# Substitutions in a minibinder against RlpA

The target was the bacterial protein RlpA, a probable endolytic peptidoglycan transglycosylase.

Target sequence: MPRLSAVLLASVVTASACGASALETRTGRASYYSDALAGRSTASGEPYDPGELTAATRDLPFDTRVRVTRVDTGESVVVRVNDRGPFGDRRRIIDLSRAAAERLHMIREGVIEVRVEILAED

Starting binder sequence: EEEEEEEEEKEMIIQILDIIKMILTKMATKFIRKGLDDEDNVEYQTLAAMHDMVMKLLEEVDEQ

Structure prediction before any mutation:
């Protein structure tokens, strides 16, 4: 009886629809990491690199790619999930690396409204 | 020397906070995987608040 493999296969099947993937879209707020956290371990085991386009989410598999769109400007950036959080305020759905936050021009504001589109692999 | 001792203490505090952060992250993730991360789940919300506090402490200690 495949115990863990059956669970993993079910999860992969929902993520692997090719060419007709249903985008899951989440809306909420995004913030970004403090520079003080540079080099600290993320939940994936990777060190946090402020120059890499990465993000933290509560539940997306590591290495999931997402498009984060700033609602008021329409600007977007694609990031890779390598960390967990934010955990407290459920309206904060994603924390961005410094580089991703710079691409969205959000440094002064600190927190912005975003749409997060989960990108399916081929 | 007094300056070296202060830096050594700062490094120890940061290491402890980072370990606590990692533990809190693992605990919160377990709740999420089990679907026990509702807003009215006091145990989960306490873990989340502690994680937020540790993140803020890491920022403050490093700035000093």
């Amino acid at each position: 009886m495949p115990r863990l493999s059956a669970v993993l296969l079910a999860s992969v099947v929902t993520a692997s629809a090719c060419g007709a993937s249903a985008l899951e879209t989440r809306t909420g707020r995004a913030s970004y990491y403090s520079d003080a956290l540079a080099g600290r371990s993320t939940a994936s085991g990777e060190p946090y690199d402020p120059g890499e386009l990465t993000a933290a989410t509560r539940d997306l598999p590591f290495d999931t790619r997402v498009r984060v769109t700033r609602v008021d400007t329409g600007e977007s950036v694609v990031v890779r999930v390598n960390d967990r959080g934010p955990f407290g305020d459920r309206r904060r759905i994603i924390d961005l690396s410094r580089a991703a936050a710079e691409r969205l021009h959000m440094i002064r504001e600190g927190v912005i409204e975003v749409r997060v589109e989960i990108l399916a692999e081929d | 020397e007094e300056e070296e001792e202060e830096e050594e203490e700062k490094e120890m505090i940061i290491q402890i906070l980072d370990i606590i952060k990692m533990i809190l992250t693992k605990m919160a993730t377990k709740f999420i995987r089990k679907g026990l991360d509702d807003e009215d789940n006091v145990e989960y919300q306490t873990l989340a608040a502690m994680h937020d506090m540790v993140m803020k402490l890491l920022e403050e200690v490093d700035e000093q």

All structures, and every judgment of whether binding rose, fell or held steady, were computed rather than measured.

## 1. D62->A

Binder D62, near the end of helix 2, rested against A36 in a target helix. In the presence of D62->A, predicted binding appeared enhanced, and the variant became the incumbent. Alanine kept the same contact. The methyl group of target A36 offers nothing to a carboxylate, so a small nonpolar neighbor probably suited it better.

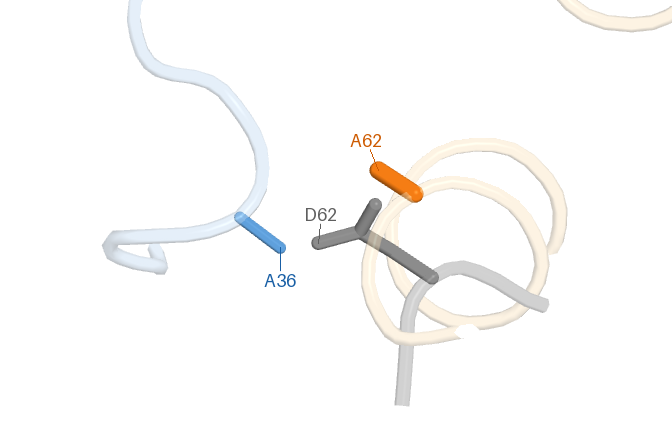
D62->A beside target A36, with the old side chain in gray, the new one in orange and target residues in blue, as in all the close-ups. Dashes in these pictures mark polar contacts in a single prediction; the text goes by what most predictions agree on, which may be fewer bonds.

## 2. A28->E

Binder A28, in helix 1, lay against F87 in a target loop. The A28->E variant was predicted to be a far worse binder than the incumbent and was dropped. It could not be placed reliably on the target. A likely cause was the cost of pushing a charged group against an aromatic ring, away from water.

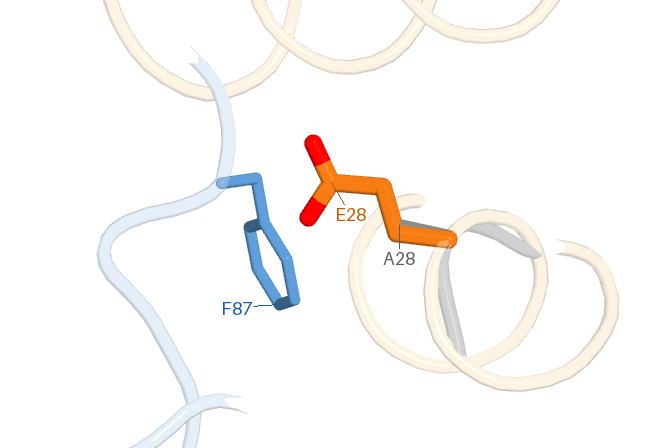
A28->E near target F87, with the variant laid onto the earlier design's pose.

## 3. A48->N

Binder A48 met target F87 from helix 2. When introduced into the incumbent, A48->N severely impaired predicted binding, so alanine stayed. Again no trustworthy binding arrangement emerged. Asparagine is both larger and more polar than alanine, and either property could have disturbed the fit around the ring.

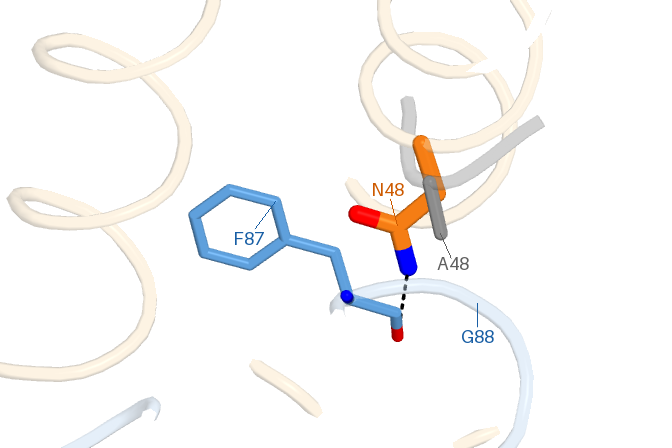
A48->N with target F87 and G88.

## 4. E39->L + E59->R

E39, in the binder's loop, leaned on target R90, while E59 in helix 2 touched target S34 and L37. With E39->L + E59->R, the binder was expected to hold the target less strongly, and neither substitution was kept. L39 still reached target R90, but R59 retained only target S34. Removing an acid near an arginine or losing the leucine contact could each have been responsible.

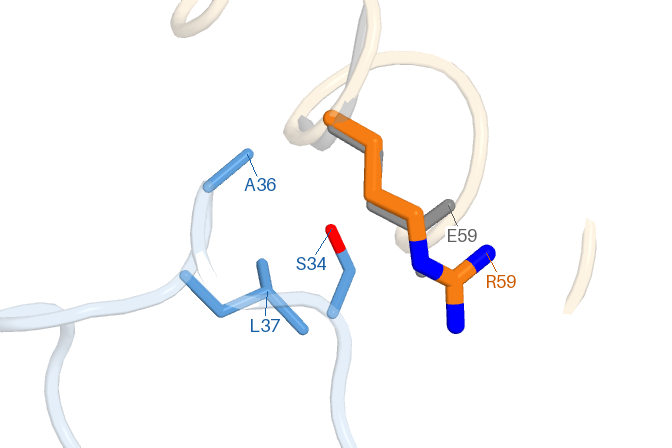
E59->R with target S34, A36 and L37.

## 5. E11->Y

In the incumbent, helix 1 residue E11 formed a salt bridge with R40 on a target strand. With E11->Y, predicted binding moved neither up nor down to any clear degree, and the incumbent stood. Tyrosine found no lasting partner. The salt bridge apparently contributed little, as is common for ion pairs exposed to water.

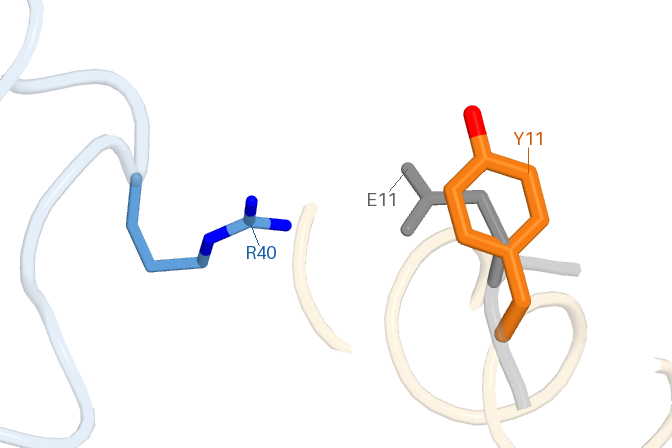
E11->Y near target R40.

## 6. E59->T + A62->V

Binder E59 lay against target S34 and L37, and binder A62 against target A36. With E59->T + A62->V present, modelled binding appeared enhanced, and both were carried forward. T59 and V62 each touched target A36, while binder M55 picked up a contact with target L37. Compact, branched side chains may have fitted this nonpolar stretch of helix more closely, though their separate contributions were unknown.

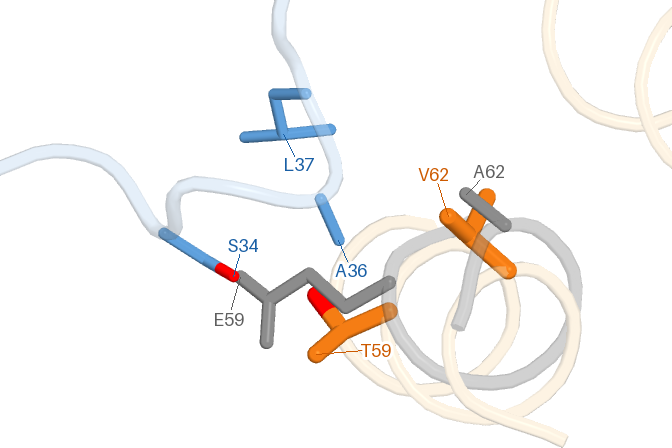
E59->T + A62->V with target S34, A36 and L37.

## 7. E39->W + L58->W + E63->I

Binder E39 touched target R90, and in helix 2, L58 met target L37 and E63 met target A36. The E39->W + L58->W + E63->I variant was computed to be a much poorer binder than the incumbent and was discarded. Its position on the target was too uncertain to assign contacts. Tryptophan may have been too bulky for the space that leucine filled, but any of the substitutions could have done the damage.

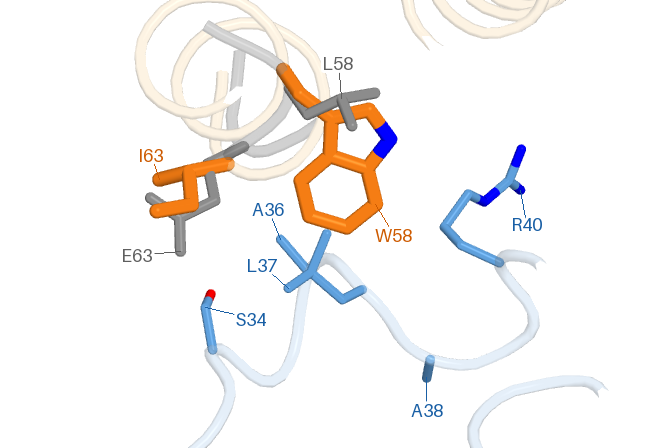
L58->W + E63->I near target S34, A36, L37, A38 and R40, with the variant laid onto the earlier design's pose.

## 8. E2->L

Binder E2, at the start of helix 1, had no persistent contact with the target. Introducing E2->L had essentially no effect on predicted binding, and it was not adopted. Leucine also stayed clear of the target, which probably explained the indifference. The contact between binder M55 and target L37 disappeared without evident cost.

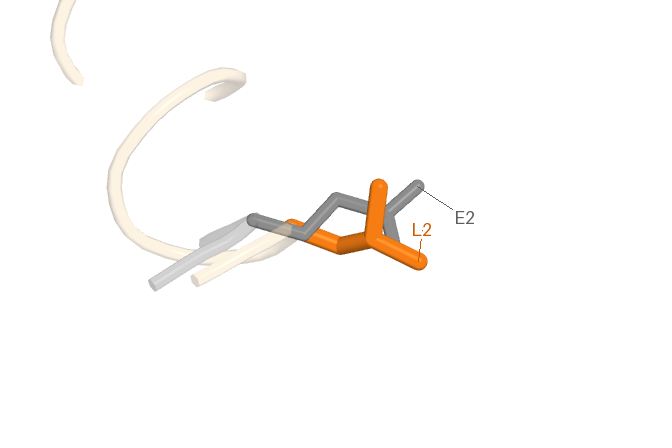
E2->L, with no target residue close enough to be drawn.

## 9. D18->E + A28->L + D52->E

In helix 1, D18 formed a salt bridge with target R40 and A28 touched target F87, while D52 in helix 2 had no regular partner. Edited by D18->E + A28->L + D52->E, the binder was predicted to bind more strongly, and it became the incumbent.

E18 only grazed target R40 and S41, E52 remained unengaged, and L28 lay against target F87. Leucine could plausibly cover more of the ring than alanine had, outweighing the lost salt bridge, but it was not tested alone.

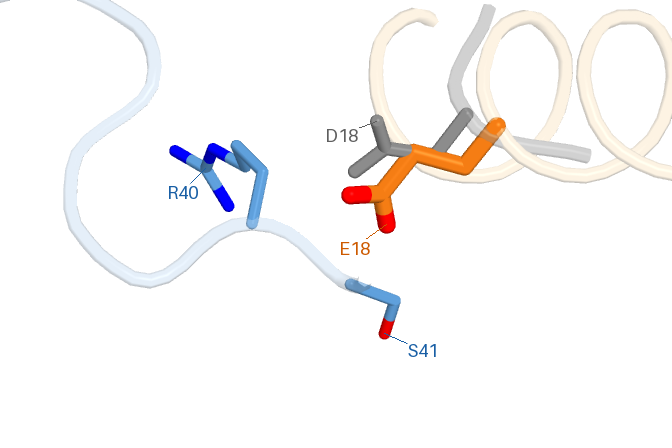
D18->E with target R40 and S41.

## 10. L28->F + Y44->I + E63->R

Binder L28 and Y44 both contacted target F87, with Y44 in helix 2 also hydrogen bonding to its backbone. Binder E63 sat against target A36. For L28->F + Y44->I + E63->R, the direction of predicted binding was steeply downward, and the set was rejected.

F28 reached target R58 as well as F87, and R63 added a hydrogen bond to target S34. However, I44 lost hold of the target and binder I32 came away from target F87. The new contacts apparently could not compensate for a disturbed fit around the ring.

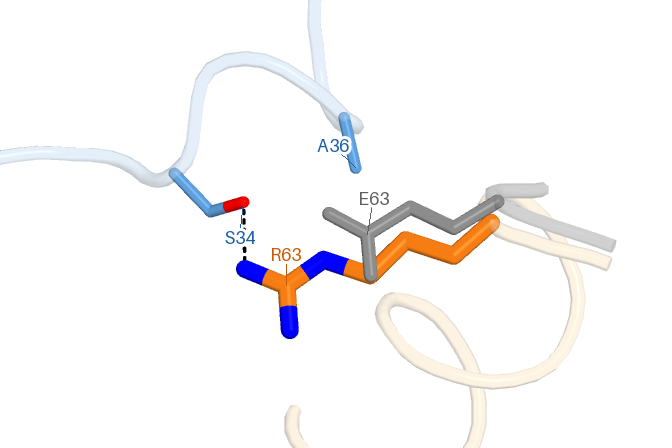
E63->R with target S34 and A36.

## 11. K21->R + T59->N

Binder K21, in helix 1, hydrogen bonded to the backbone of target S41, and binder T59 touched target A36. In the presence of K21->R + T59->N, predicted binding appeared diminished, so the incumbent remained.

R21 kept the hydrogen bond and reached target L37, while N59 traded target A36 for a hydrogen bond to target S34. Binder I14, T25 and L58 lost their contacts with target R40, R84 and L37, respectively. Such scattered losses suggested a shift in how the binder sat.

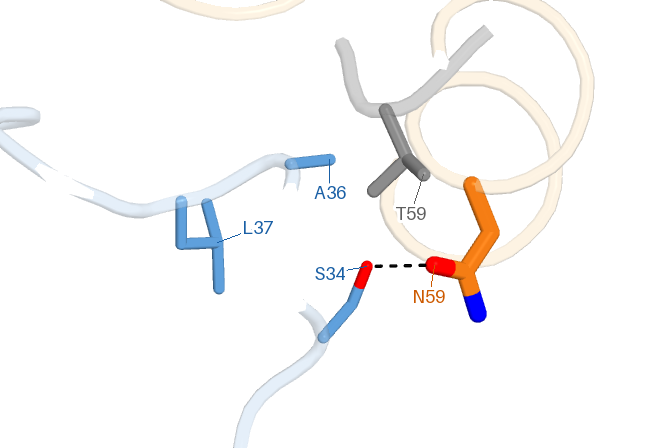
T59->N with target S34, A36 and L37.

## 12. I14->L + H51->W + V54->T

I14 in helix 1 rested on target R40. In helix 2, H51 touched target F87 and V54 made no sustained contact. The I14->L + H51->W + V54->T variant was predicted to be about as good a binder as the incumbent, and did not replace it.

L14 stayed on target R40, T54 found no partner, and W51 spread across target G85, P86 and F87. Binder E18 gained a salt bridge to target R40, while binder Y44 lost its backbone hydrogen bond. Gains and losses may have cancelled.

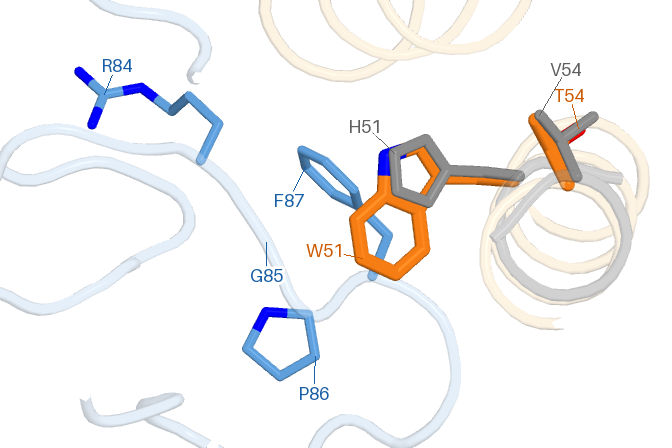
H51->W + V54->T with target R84, G85, P86 and F87.

## 13. I32->Y + Q45->R

I32 in helix 1 contacted target R58 and F87, and Q45 in helix 2 brushed target G88. When introduced together, I32->Y + Q45->R greatly impaired modelled binding and were set aside.

Y32 lay against target R58 and D59 but no longer F87, and R45 made no stable contact. Binder R33 ended up near the like-charged target R84. That repulsion and the reduced cover on the ring probably outweighed a salt bridge gained between binder E18 and target R40.

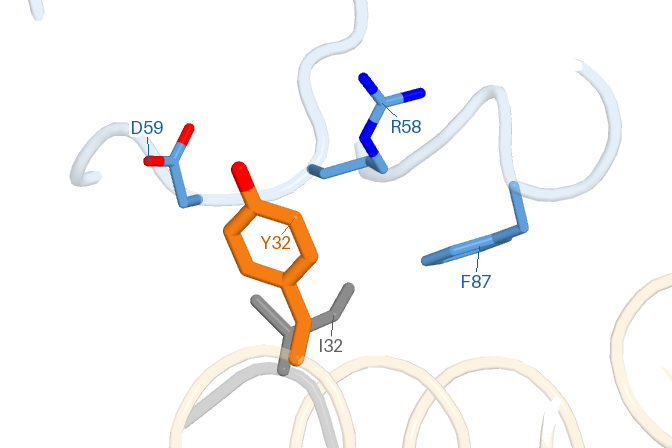
I32->Y with target R58, D59 and F87.

## 14. L28->F + Y44->R + E63->D

Binder L28 and Y44 flanked target F87, with the tyrosine bonded to its backbone, and binder E63 touched target A36. After L28->F + Y44->R + E63->D, the binder was expected to bind far less strongly, and the incumbent was retained. No dependable model of the complex resulted. As in step 10, phenylalanine at 28 came with removal of Y44, so crowding of the ring could not be distinguished from loss of the tyrosine.

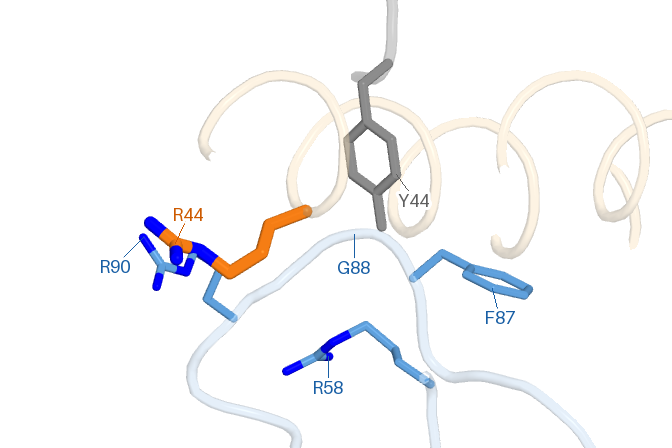
Y44->R near target R58, F87, G88 and R90, with the variant laid onto the earlier design's pose.

## 15. L28->S + M55->K

Binder L28 lay against target F87, and M55 in helix 2 only skimmed target L37. Predicted binding fell sharply with L28->S + M55->K, and neither was kept. S28 still touched target F87, K55 made slight contact with target D95, and binder E39 left target R90. Both substitutions replaced nonpolar side chains with polar ones, which probably made poorer neighbors for the target's phenylalanine and leucine.

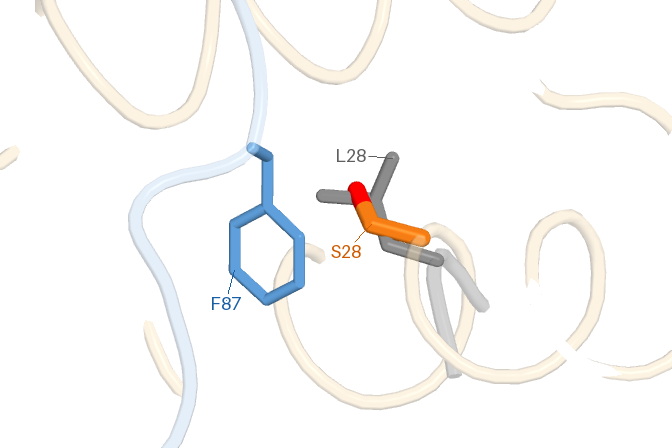
L28->S beside target F87.

## 16. H51->F + T59->Q

Binder H51 touched target F87, and binder T59 touched target A36. With H51->F + T59->Q in place, computed binding appeared diminished, and the pair was dropped.

F51 stayed on target F87, while Q59 moved to target S34. Binder E18 gained its salt bridge to target R40, and binder E39 lost target R90. Like arginine and asparagine at 59, glutamine met the serine rather than A36 in a variant with weaker predicted binding. This hinted at a preference for threonine, although each had a companion substitution.

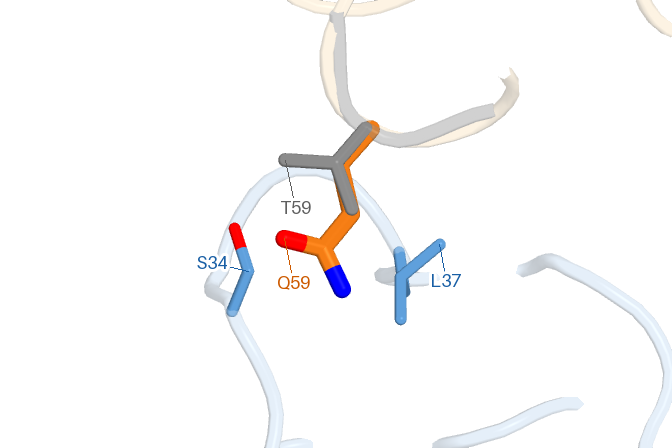
T59->Q with target S34 and L37, with the old binder laid onto the new pose.

## 17. E18->D + K21->Q + L28->I

Binder E18 lightly contacted target R40 and S41, K21 hydrogen bonded to the backbone of target S41, and L28 met target F87. The E18->D + K21->Q + L28->I variant was predicted to be a worse binder than the incumbent and was not retained.

D18 rested on target R40 and hydrogen bonded to the side chain and backbone of target S41, which binder M22 now also touched. Q21 and I28 preserved their predecessors' contacts. These contacts did not explain the decline, though isoleucine's different branching may have fitted the ring less well.

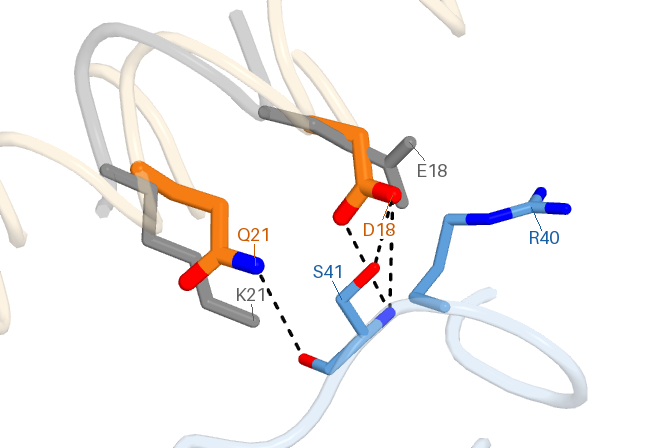
E18->D + K21->Q with target R40 and S41.

## 18. E1->N + H51->W + V62->A

E1, at the binder's N terminus, had no consistent target contact. Binder H51 touched target F87, and binder V62 touched target A36. When introduced, E1->N + H51->W + V62->A improved predicted binding, making this variant the incumbent.

N1 remained unengaged, A62 stayed on target A36, and W51 covered target G85, P86 and F87. Binder E63 gained a hydrogen bond to target S34. Binder K21 and Y44 lost their hydrogen bonds to the target backbone, and binder E39 left target R90. The broad indole ring plausibly suited the glycine and proline surface, but the same tryptophan brought no net gain in step 12, so its companions may have mattered.

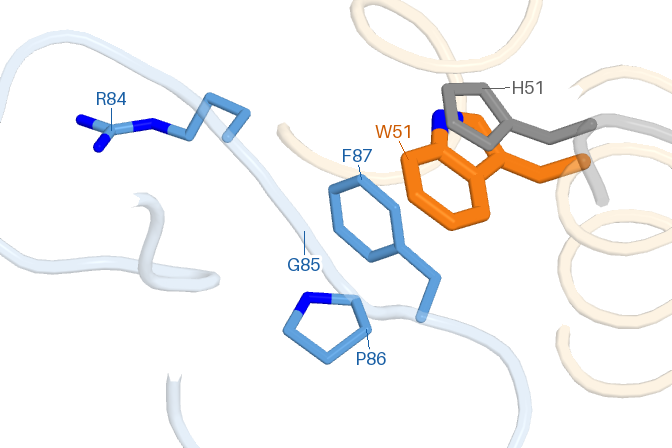
H51->W with target R84, G85, P86 and F87.

## 19. L28->I + E52->Q + E63->H

Binder L28 contacted target F87, and binder E52 now lay against target G88. Binder E63 hydrogen bonded to target S34 and touched target A36. Edited by L28->I + E52->Q + E63->H, the binder was expected to bind much less strongly, and the incumbent stood.

I28 stayed on target F87 and Q52 hydrogen bonded to its backbone, while binder K21 regained its bond to target S41. H63 lost target S34 and scarcely reached A36. That loss, a poorer isoleucine fit, or removal of acids facing an arginine-rich surface could have contributed.

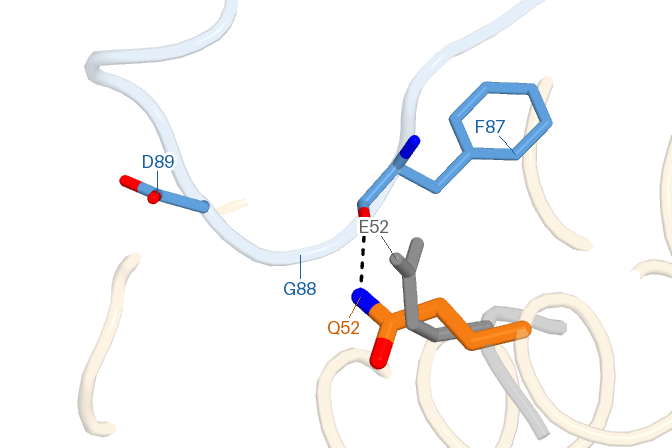
E52->Q with target F87, G88 and D89.

## The resulting design

The best design came from step 18. Relative to the start, it carried E1->N + D18->E + A28->L + H51->W + D52->E + E59->T + D62->A. Its predicted binding was far better, and its interface was modelled with confidence.

Final binder sequence: NEEEEEEEEKEMIIQILEIIKMILTKMLTKFIRKGLDDEDNVEYQTLAAMWEMVMKLLTEVAEQ

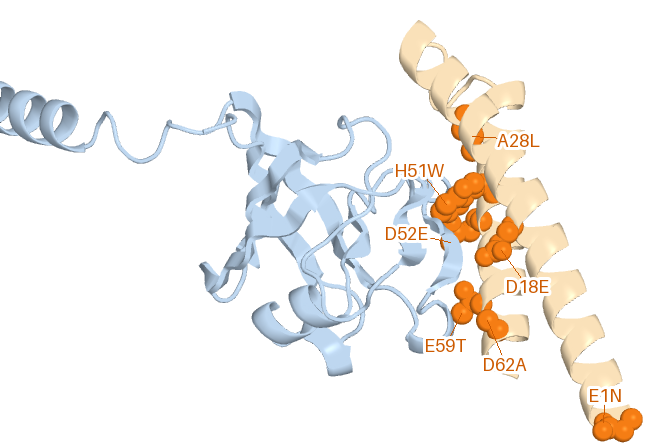
The whole final complex, with the target in pale blue, the binder in pale orange and side chains that differ from the start as orange spheres.

## What the predictions favored

Above all, the predictions favored a close, largely nonpolar enclosure for target F87, formed by binder T25, L28, I32, A48 and W51. T25 and I32 also met target R84 and R58, respectively, while W51 extended over target G85 and P86 and E52 adjoined target G88. Glutamate at 28 and asparagine at 48 were the clearest things to avoid, since each alone caused a large predicted loss. Variants with serine, isoleucine or phenylalanine at 28, tyrosine at 32, or a replacement for Y44 also fared poorly, always alongside other substitutions.

At target A36 and L37, the predictions favored leucine at binder position 58, threonine at 59 and a small nonpolar residue at 62 in place of aspartate. Binder E63 completed this patch with a hydrogen bond to target S34, and every variant that replaced it fared much worse, though none isolated it.

Around the edge, binder E11 and D37 formed salt bridges with target R40 and R90, and binder I14 rested on target R40. The E11 bridge appeared dispensable, and added hydrogen bonds often failed to raise predicted binding. The models favored preserving the fit around target F87, A36 and L37 over collecting further polar contacts.